The target is a DUF4468 domain-containing protein from Flavobterium: MKLKIILILLPIFLFGQKKIDNLIEINFIKSHVKYVDSISSFTPEEIQSIYEIPGHAKINGEPTTSSKINTRILKYSNEILRINYNQTDSKEFWIYYYYNTKPIYVELFILRGKKNLLNKKRFYFQNQNITPLTNLKSYDDIREEVKVFIKANELLKSINE

The starting design is a 73-residue helical minibinder: MEEVYERYKGLPTEDGRDTFRQLMAADRRARATGSEADKIEVLRIALQLMQAVRPPVLEAILRSPMLFSYFRN

Computed backbone of the complex, before any changes:
């Protein structure tokens, strides 16, 4: 009787601990974001603007529309902590946060609809060495997360070059 | 992908090598079944691996045609 109860409760207990570990990691990420934002109050950002020519240059009917990419880079102690990224005609405003050269958190602000209402999406990149696969995401959701993570790393690499 | 695996053999943690092997096995399953669940598993393992590896290995993974194929349609 006691052994049966222990065998049933052990998986529930282990699942509860992994959920707590996830919350601790998310709280760490939130604290790091606050720290980075506080640094930006006394650390000027580097500004980079890059003009890209579209893959198919359209000269007739449209002036050659080079896409301007506006990047603001917060560096502190020789580390990139935050990158703000926006393409001029895009309604998307991206903020990438880094810890030890790894993306840990990304915010996306989208200007939408009525009177420029902002929608915000948040992406947490936890180091989940023990995370169970109990929170199944849709295929579209996980694809979006991976794309965001890839882009965050590509931005970091391009700035260090 | 063999080149990425050879790089792992020359570097690092046993956990990273195991995760890379799991990714390859998951990719083979997803390609064989076509199921959405198997594709989700590929991407979940890929994200875990990319978070764990050092930058040179990460760059090799990001250049892999295998991973890129999951974002085409």
């Amino acid at each position: 009787m006691k052994l049966k109860i222990i065998l049933i409760l052990l998986p529930i207990f282990l699942f509860g601990q992994k959920k707590i570990d996830n919350l601790i990691e998310i709280n760490f990420i939130k604290s790091h974001v606050k720290y980075v934002d506080s640094i930006s109050s006394f650390t000027p950002e580097e500004i980079q603007s890059i003009y890209e020519i579209p893959g198919h240059a359209k000269i007739n009917g449209e002036p050659t529309t080079s896409s301007k990419i506006n990047t603001r880079i917060l560096k502190y102690s020789n580390e990139i902590l935050r990158i703000n990224y926006n393409q001029t005609d895009s309604k998307e405003f991206w903020i990438y946060y880094y810890y030890n050269t790894k993306p840990i958190y990304v915010e996306l602000f989208i200007l939408r609809g009525k009177k420029n209402l902002l929608n915000k999406k948040r992406f947490y990149f936890q180091n989940q060495n023990i995370t169970p696969l109990t929170n199944l995401k849709s295929y579209d959701d996980i694809r979006e997360e991976v794309k965001v993570f890839i882009k965050a790393n590509e931005l970091l690499k391009s700035i260090n070059e | 992908m063999e080149e990425v695996y050879e790089r792992y053999k020359g570097l690092p943690t046993e956990d990273g090598r195991d995760t890379f092997r799991q990714l390859m096995a998951a990719d083979r399953r997803a390609r064989a079944t076509g199921s959405e669940a198997d594709k989700i598993e590929v991407l979940r393992i890929a994200l875990q691996l990319m978070q764990a590896v050092r930058p040179p290995v990460l760059e090799a993974i990001l250049r892999s045609p295998m991973l890129f194929s999951y974002f085409r349609n």

The site centres on a target helix running from about Tyr139 to Lys157. It offers nonpolar surface at Tyr139, Ile142, Val146, Phe149 and Ile150, interspersed with the positive charges of Arg143, Lys147 and Lys157. Neighbouring strands add Phe125 and Lys102. The binder meets this surface with its third, fourth and fifth helices.

Every structure here is predicted, and every effect comes from comparing computed interfaces, with nothing measured. Each variant is ranked against the working design, meaning the best one so far.

## Position 51

The first design changes the binder's glutamine 51 to asparagine. Gln51, in the third helix, rests against the target's Phe125 and Phe149 and makes a backbone hydrogen bond to Lys102. Does the substitution affect binding?

It seems to: predicted binding weakens, and the binder can't be placed with confidence. Asparagine keeps the amide but is a carbon shorter, so it may not reach the aromatic rings as well.

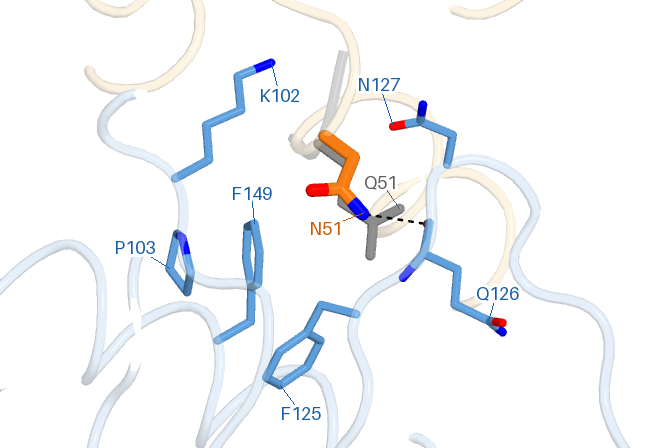
Glutamine 51 to asparagine near the target's Lys102, Phe125 and Phe149, with the old side chain gray, the new one orange and target residues blue. In every panel, a dashed line is a polar contact in that particular model; the text follows the consensus of the predictions, so the two can differ.

## Position 40

The binder's Ile40 lies against the target's Ser138, Tyr139 and Ile142. Does changing isoleucine 40 to lysine bring stronger binding?

No, binding is predicted to weaken, and no reliable pose emerges. A flexible, charged side chain is probably a poor replacement for a branched hydrocarbon on this largely nonpolar patch.

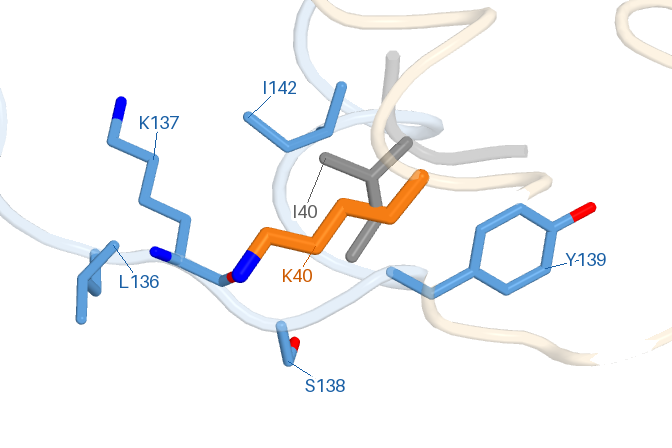
Isoleucine 40 to lysine beside the target's Ser138, Tyr139 and Ile142.

## Positions 59 and 71

This design changes both glutamate 59 and phenylalanine 71 to tryptophan. Glu59 forms a salt bridge with the target's Lys157, while Phe71 covers its Arg143, Val146, Lys147 and Ile150. Does this variant bind less well?

Yes, far less well in the prediction, which leaves its position uncertain. The lost charge pair, crowding at 71, or both could be responsible.

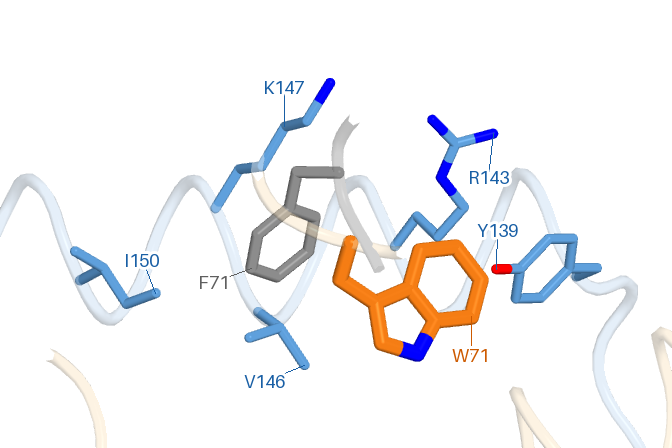
Phenylalanine 71 to tryptophan, laid onto the earlier pose by the target's Arg143, Val146, Lys147 and Ile150.

## Positions 44 and 47

Next come arginine 44 to valine and leucine 47 to isoleucine. Arg44 only grazes the target's Asn135 and Ile142, whereas Leu47 sits on its Phe125 and Phe149. Is this variant going to bind worse?

Yes, it is predicted to, and its contacts can't be read reliably. Both new residues branch close to the backbone, which may suit the helix or its packing less well.

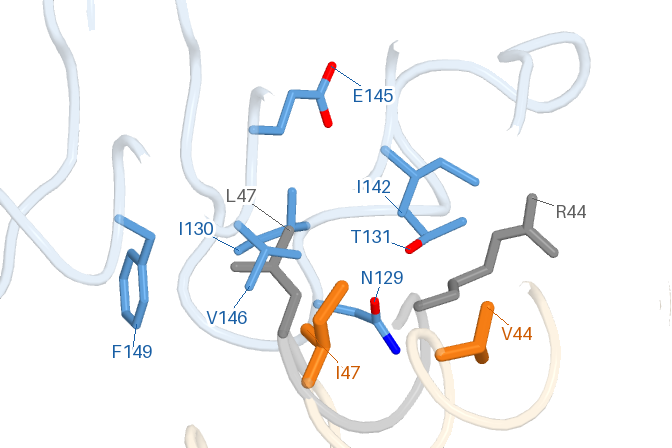
Arginine 44 to valine and leucine 47 to isoleucine near the target's Ile142, Val146 and Phe149.

## Positions 59 and 63

The target's Lys157 pairs with the binder's Glu59 but also lies near the like charge of the binder's Arg63. Does changing glutamate 59 to arginine and arginine 63 to glutamine affect binding?

Apparently so: computed binding weakens, with no dependable pose. Any relief from removing the charge at 63 may be outweighed by turning attraction into repulsion at 59.

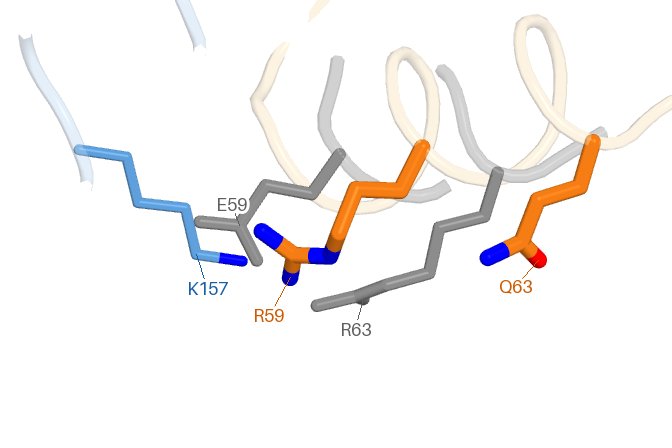
Glutamate 59 to arginine and arginine 63 to glutamine beside the target's Lys157.

## Position 39

The binder's Lys39 leans on the target's Tyr139. Does changing lysine 39 to methionine strengthen binding?

No, predicted binding falls sharply, and the binder's placement becomes doubtful. Methionine is similar in length but uncharged, so perhaps lysine's charge matters beside the aromatic ring. The packing alone doesn't explain so large a loss.

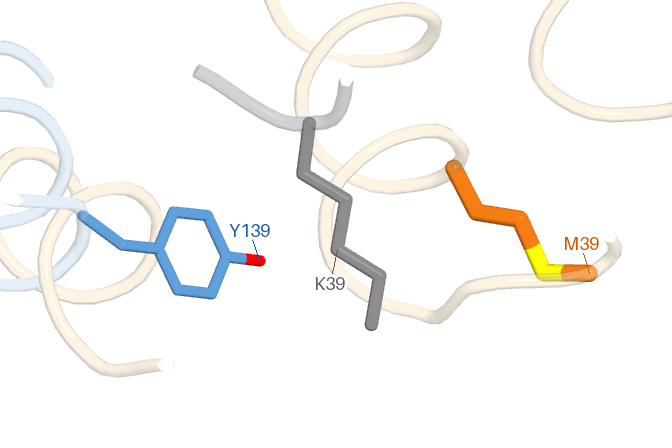
Lysine 39 to methionine, laid onto the earlier pose next to the target's Tyr139.

## Position 43

The binder's Leu43 nestles among the target's Tyr139, Ile142, Arg143 and Val146. With leucine 43 changed to tyrosine, does the design bind less well?

Yes, much less well as modelled, and without a trustworthy pose. The space probably can't accommodate a bigger, rigid ring with a polar tip.

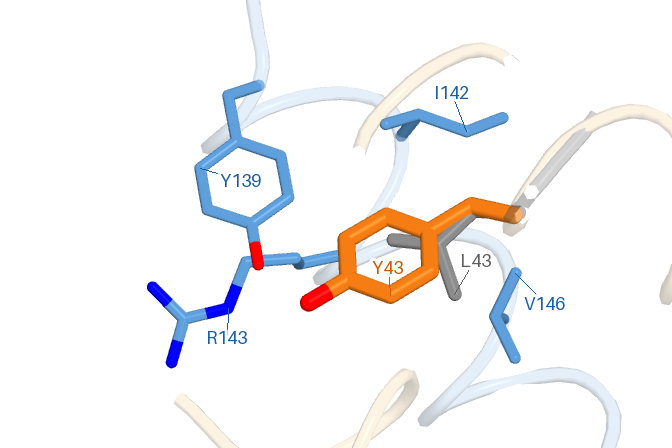
Leucine 43 to tyrosine, laid onto the earlier pose among the target's Tyr139, Ile142, Arg143 and Val146.

## Positions 71 and 73

Here the substitutions are phenylalanine 71 to leucine and asparagine 73 to aspartate. Phe71, in the fifth helix, contacts the target's Arg143, Val146, Lys147 and Ile150, while the terminal Asn73 just brushes Arg143. Will this variant bind worse?

No, it is predicted to bind far better, and it replaces the start as the working design. Leu71 rests on Val146 and Lys147, with backbone hydrogen bonds to Arg143 and Lys147. Asp73 forms salt bridges with both of those positive residues. Charge pairing plausibly helps, and the smaller leucine may let the tail settle, but the contributions can't be separated.

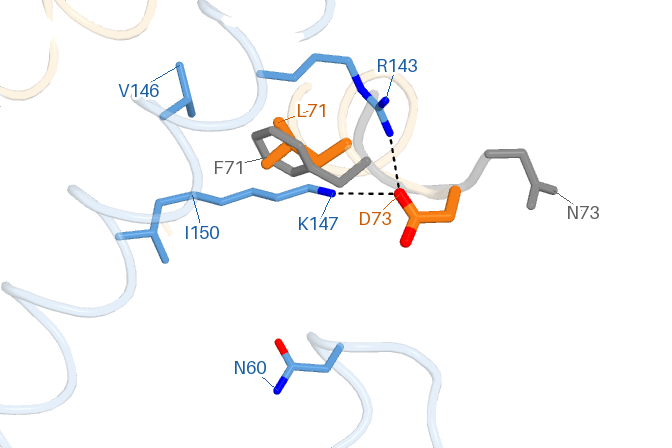
Phenylalanine 71 to leucine and asparagine 73 to aspartate by the target's Arg143, Val146 and Lys147.

## Positions 8 and 51

This design changes tyrosine 8 to isoleucine and glutamine 51 to proline. In the working design's model, Tyr8 touches the target's Phe28 and Tyr99, outside the main site, and Gln51 meets its Phe125 and Phe149. Does the pair affect binding?

It seems to: predicted binding weakens greatly, leaving no clear pose. Proline may distort the end of the third helix, though losing the tyrosine could also matter.

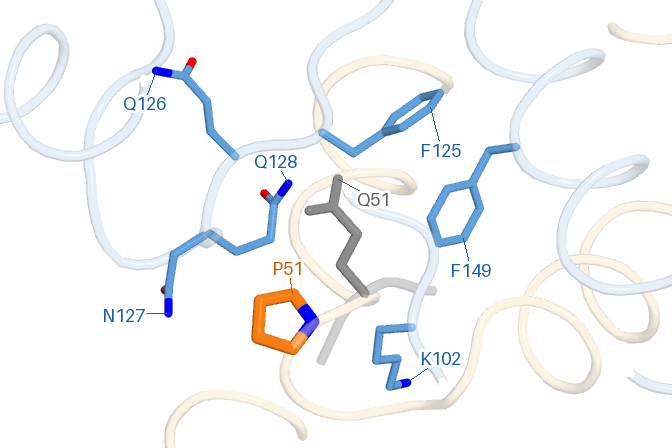
Glutamine 51 to proline, laid onto the earlier pose near the target's Lys102, Phe125 and Phe149.

## Positions 12 and 16

Neither the binder's Pro12, in a loop, nor its Gly16, in the second helix, keeps steady contact with the target. Does changing proline 12 to methionine and glycine 16 to glutamine bring stronger binding?

Yes, stronger binding is predicted, and both substitutions carry forward. Neither new residue consistently touches the target, and the binder's Glu59 loses its packing against the target's Lys157, so contacts don't explain the gain. Replacing glycine might steady the binder's own helix.

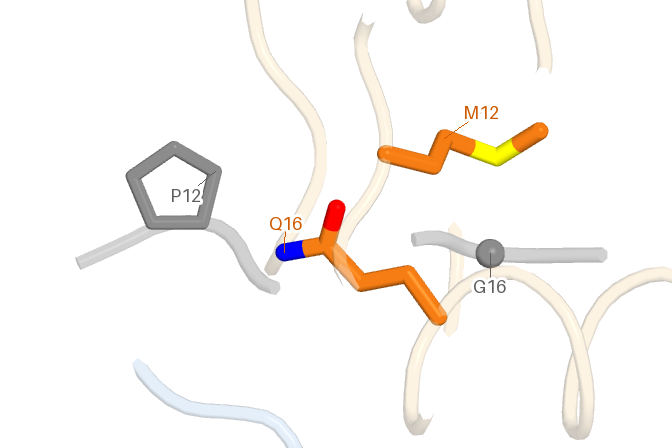
Proline 12 to methionine and glycine 16 to glutamine, with the old binder laid onto the new pose and no target residue close enough to draw.

## Position 53

The binder's Val53, in the loop after the third helix, makes a backbone hydrogen bond to the target's Lys102. Does changing valine 53 to aspartate make it bind less well?

Yes, the predicted loss is large, and the pose is unreliable. An acid near a lysine sounds attractive, but the existing bond uses the backbone, and aspartate may disturb the loop that presents it.

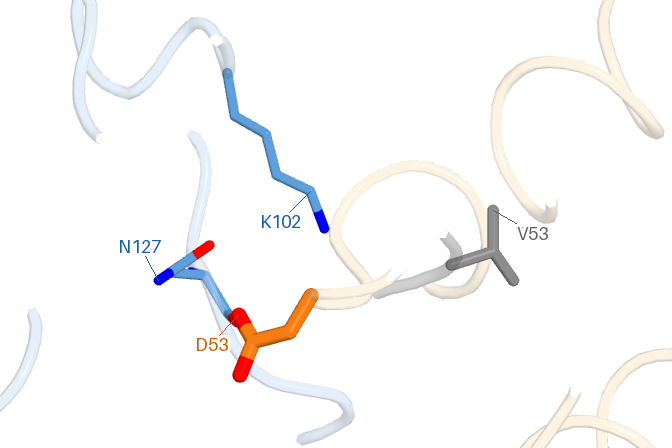
Valine 53 to aspartate, laid onto the earlier pose by the target's Lys102 and Asn127.

## Positions 67 and 71

The fifth helix now takes leucine 67 to lysine and leucine 71 to arginine. Leu67 skims the target's Val146 and Ile150, and Leu71 lies against its Arg143, Val146 and Lys147. Is binding going to be worse?

Yes, far worse by prediction, with no convincing placement. Added positive charge probably suits neither the nonpolar surface nor the positive residues bordering it.

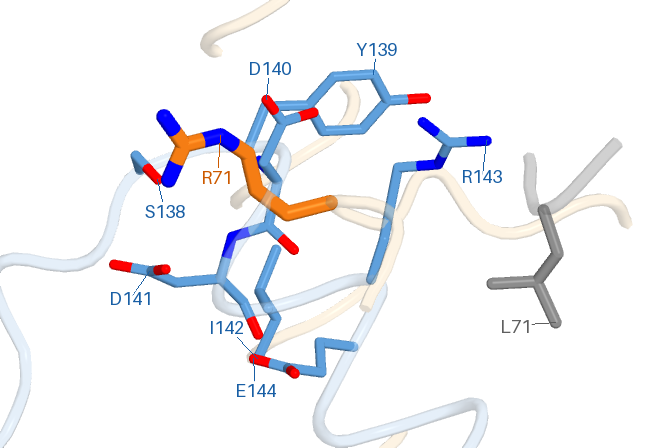
Leucine 71 to arginine, laid onto the earlier pose near the target's Tyr139, Asp140 and Arg143.

## Positions 53 and 70

The binder's Val53 makes a backbone hydrogen bond to the target's Lys102, and its Tyr70 does likewise to the target's Tyr139 and Arg143. Does changing valine 53 to tyrosine and tyrosine 70 to leucine affect binding?

It appears to: computed binding drops steeply. Those backbone bonds all persist, so they don't account for the result. Either original side chain might help hold the binder in shape.

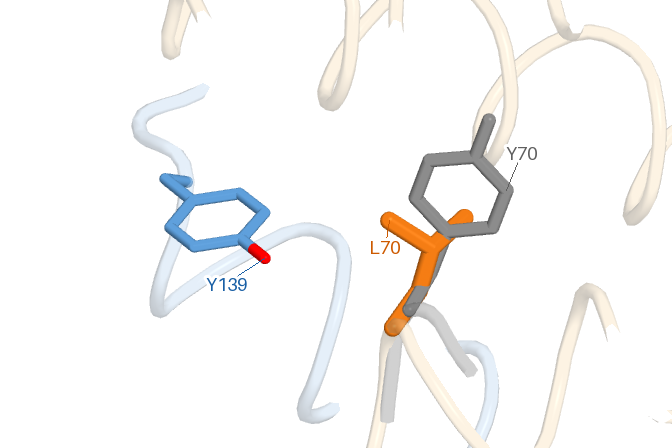
Tyrosine 70 to leucine beside the target's Tyr139.

## Position 72

Arg72, in the binder's tail, makes only glancing contact with the target's Arg143. Does changing arginine 72 to lysine produce stronger binding?

No, predicted binding roughly matches that of the working design, which keeps its arginine. Lys72 makes a backbone hydrogen bond to Arg143, but such a bond needs no particular side chain, and the unchanged charge may explain the small effect.

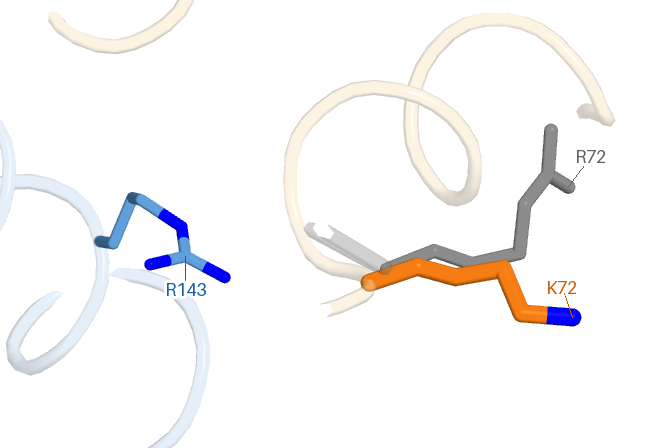
Arginine 72 to lysine beside the target's Arg143.

## Positions 43 and 51

This design combines leucine 43 to glutamate with glutamine 51 to histidine. Leu43 sits among the target's Tyr139, Ile142, Arg143 and Val146. Gln51 touches its Phe125, Gln126 and Phe149, with hydrogen bonds to Lys102 and the Gln126 backbone. Does the variant bind less well?

Yes, it is expected to bind far less well, and its pose is uncertain. Burying a charge at 43 is a likely cost, though histidine may contribute.

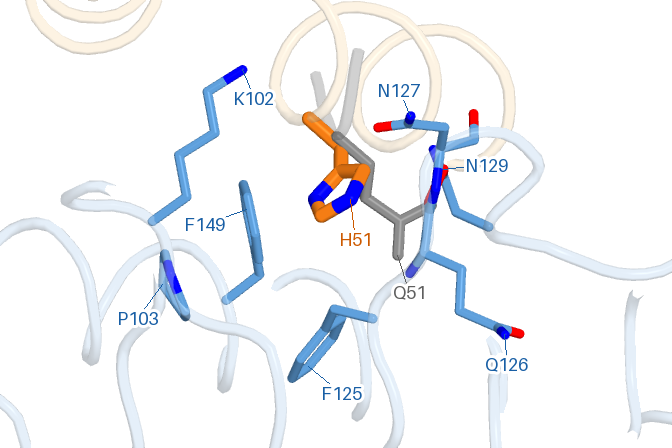
Glutamine 51 to histidine near the target's Lys102, Phe125, Gln126 and Phe149.

## Position 71

The binder's Leu71 rests on the target's Arg143, Val146 and Lys147, with a backbone hydrogen bond to Arg143. Will changing leucine 71 to glutamate make binding worse?

Yes, much worse in the model. Glu71 retains only the packing against Lys147. Despite the positive charges nearby, this position seems to need a nonpolar side chain that covers Val146.

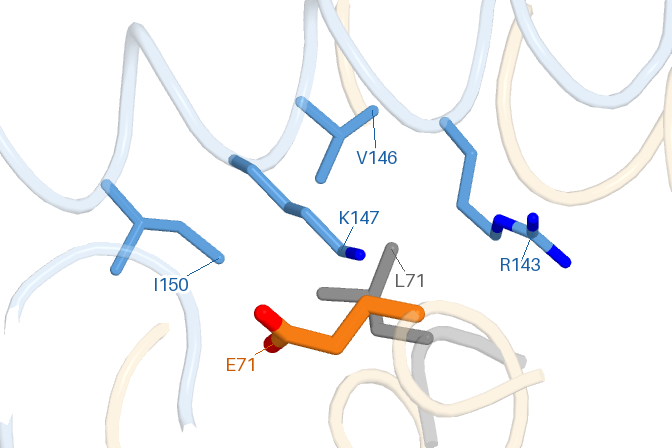
Leucine 71 to glutamate by the target's Arg143, Val146, Lys147 and Ile150.

## Position 62

Leu62, in the binder's fourth helix, presses on the target's Ile150. Does changing leucine 62 to alanine affect binding?

It seems to: predicted binding improves, and alanine joins the working design. Ala62 still touches Ile150, while the binder's Leu47, Met50 and Leu58 gain contact with the target's Val146, Ile150 and Phe149, respectively. The smaller side chain probably lets its neighbours settle closer.

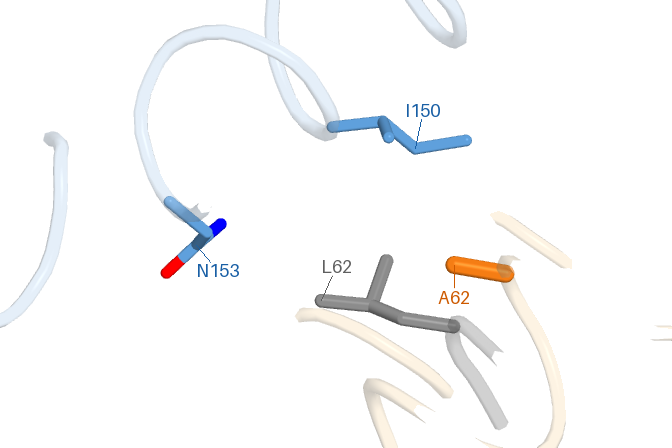
Leucine 62 to alanine beside the target's Ile150 and Asn153.

## Position 51 again

The binder's Gln51 still lies against the target's Phe125 and Phe149. Does changing glutamine 51 to leucine bring stronger binding?

No, modelled binding is about the same, so glutamine stays. Leu51 touches both rings and makes a backbone hydrogen bond to the target's Lys102, while the binder's Leu47 loses contact with Val146. Taken with the asparagine result, this suggests that filling the space by the rings matters more than having an amide.

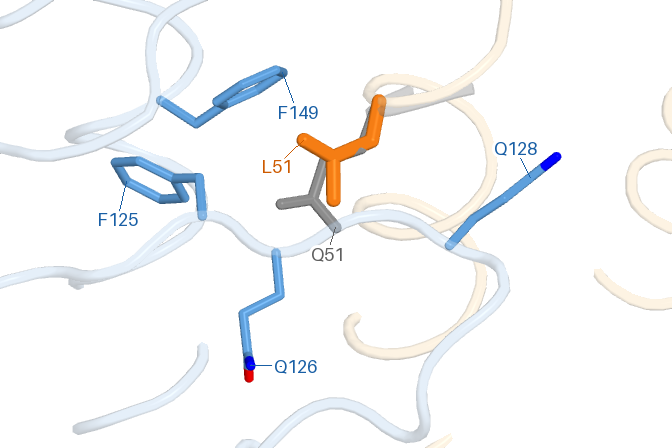
Glutamine 51 to leucine near the target's Phe125, Gln126 and Phe149.

## Positions 48 and 71

The substitutions here are glutamine 48 to isoleucine and leucine 71 to alanine. Gln48 hardly reaches the target's Gln128, while Leu71 covers its Val146 and Lys147 and bonds through the backbone to Arg143 and Lys147. Is this variant going to bind worse?

Yes, worse binding is predicted. Ile48 only grazes the target's Asn129, and Ala71 keeps just the backbone bond to Lys147. The binder's Leu67 gains contact with Val146, apparently without compensating. Lost packing at 71 is a plausible cause, though it isn't isolated.

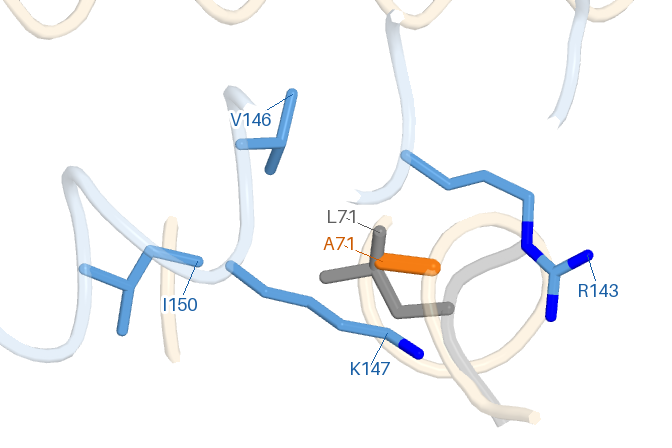
Leucine 71 to alanine by the target's Arg143, Val146, Lys147 and Ile150.

## What this target wants

The best design carries proline 12 to methionine, glycine 16 to glutamine, leucine 62 to alanine, phenylalanine 71 to leucine and asparagine 73 to aspartate. It ranks far above the start and has a confidently predicted interface.

Its sequence is: MEEVYERYKGLMTEDQRDTFRQLMAADRRARATGSEADKIEVLRIALQLMQAVRPPVLEAIARSPMLFSYLRD

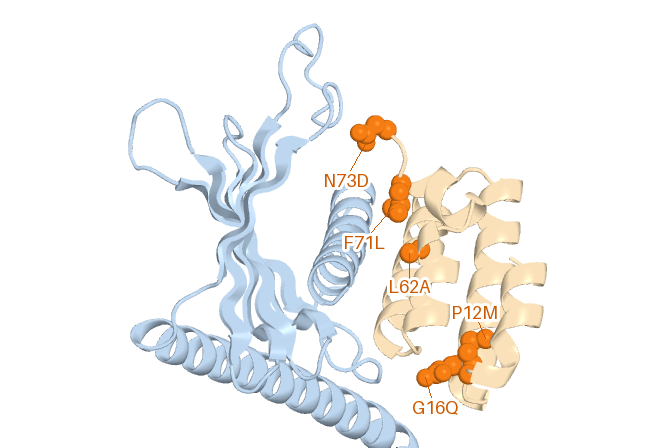
The final complex, with the target pale blue, the binder pale orange and side chains that differ from the start as orange spheres.

The predictions favor a binder helix that lays Ile40, Leu43, Leu47 and Met50 along the target's nonpolar stripe from Tyr139 to Ile150. At one end they prefer lysine to methionine at binder position 39, against Tyr139. At the other, glutamine or leucine at 51 serves against Phe125 and Phe149. Fit appears to count for more than bulk, with alanine preferred at 62 and leucine faring best among the designs varied at 71.

Around that core, the favored designs meet the target's positive charges with acids: the binder's Glu59 by Lys157, and its Asp73 by Arg143 and Lys147. They also keep the binder's Val53 and Tyr70 and include the Met12 and Gln16 pair, possibly for the sake of its own fold. The predictions argue against lysine at 40, tyrosine at 43, asparagine at 51 and an acid at 53 or 71. A positive target residue nearby is not reason enough to replace a nonpolar side chain with a negative one.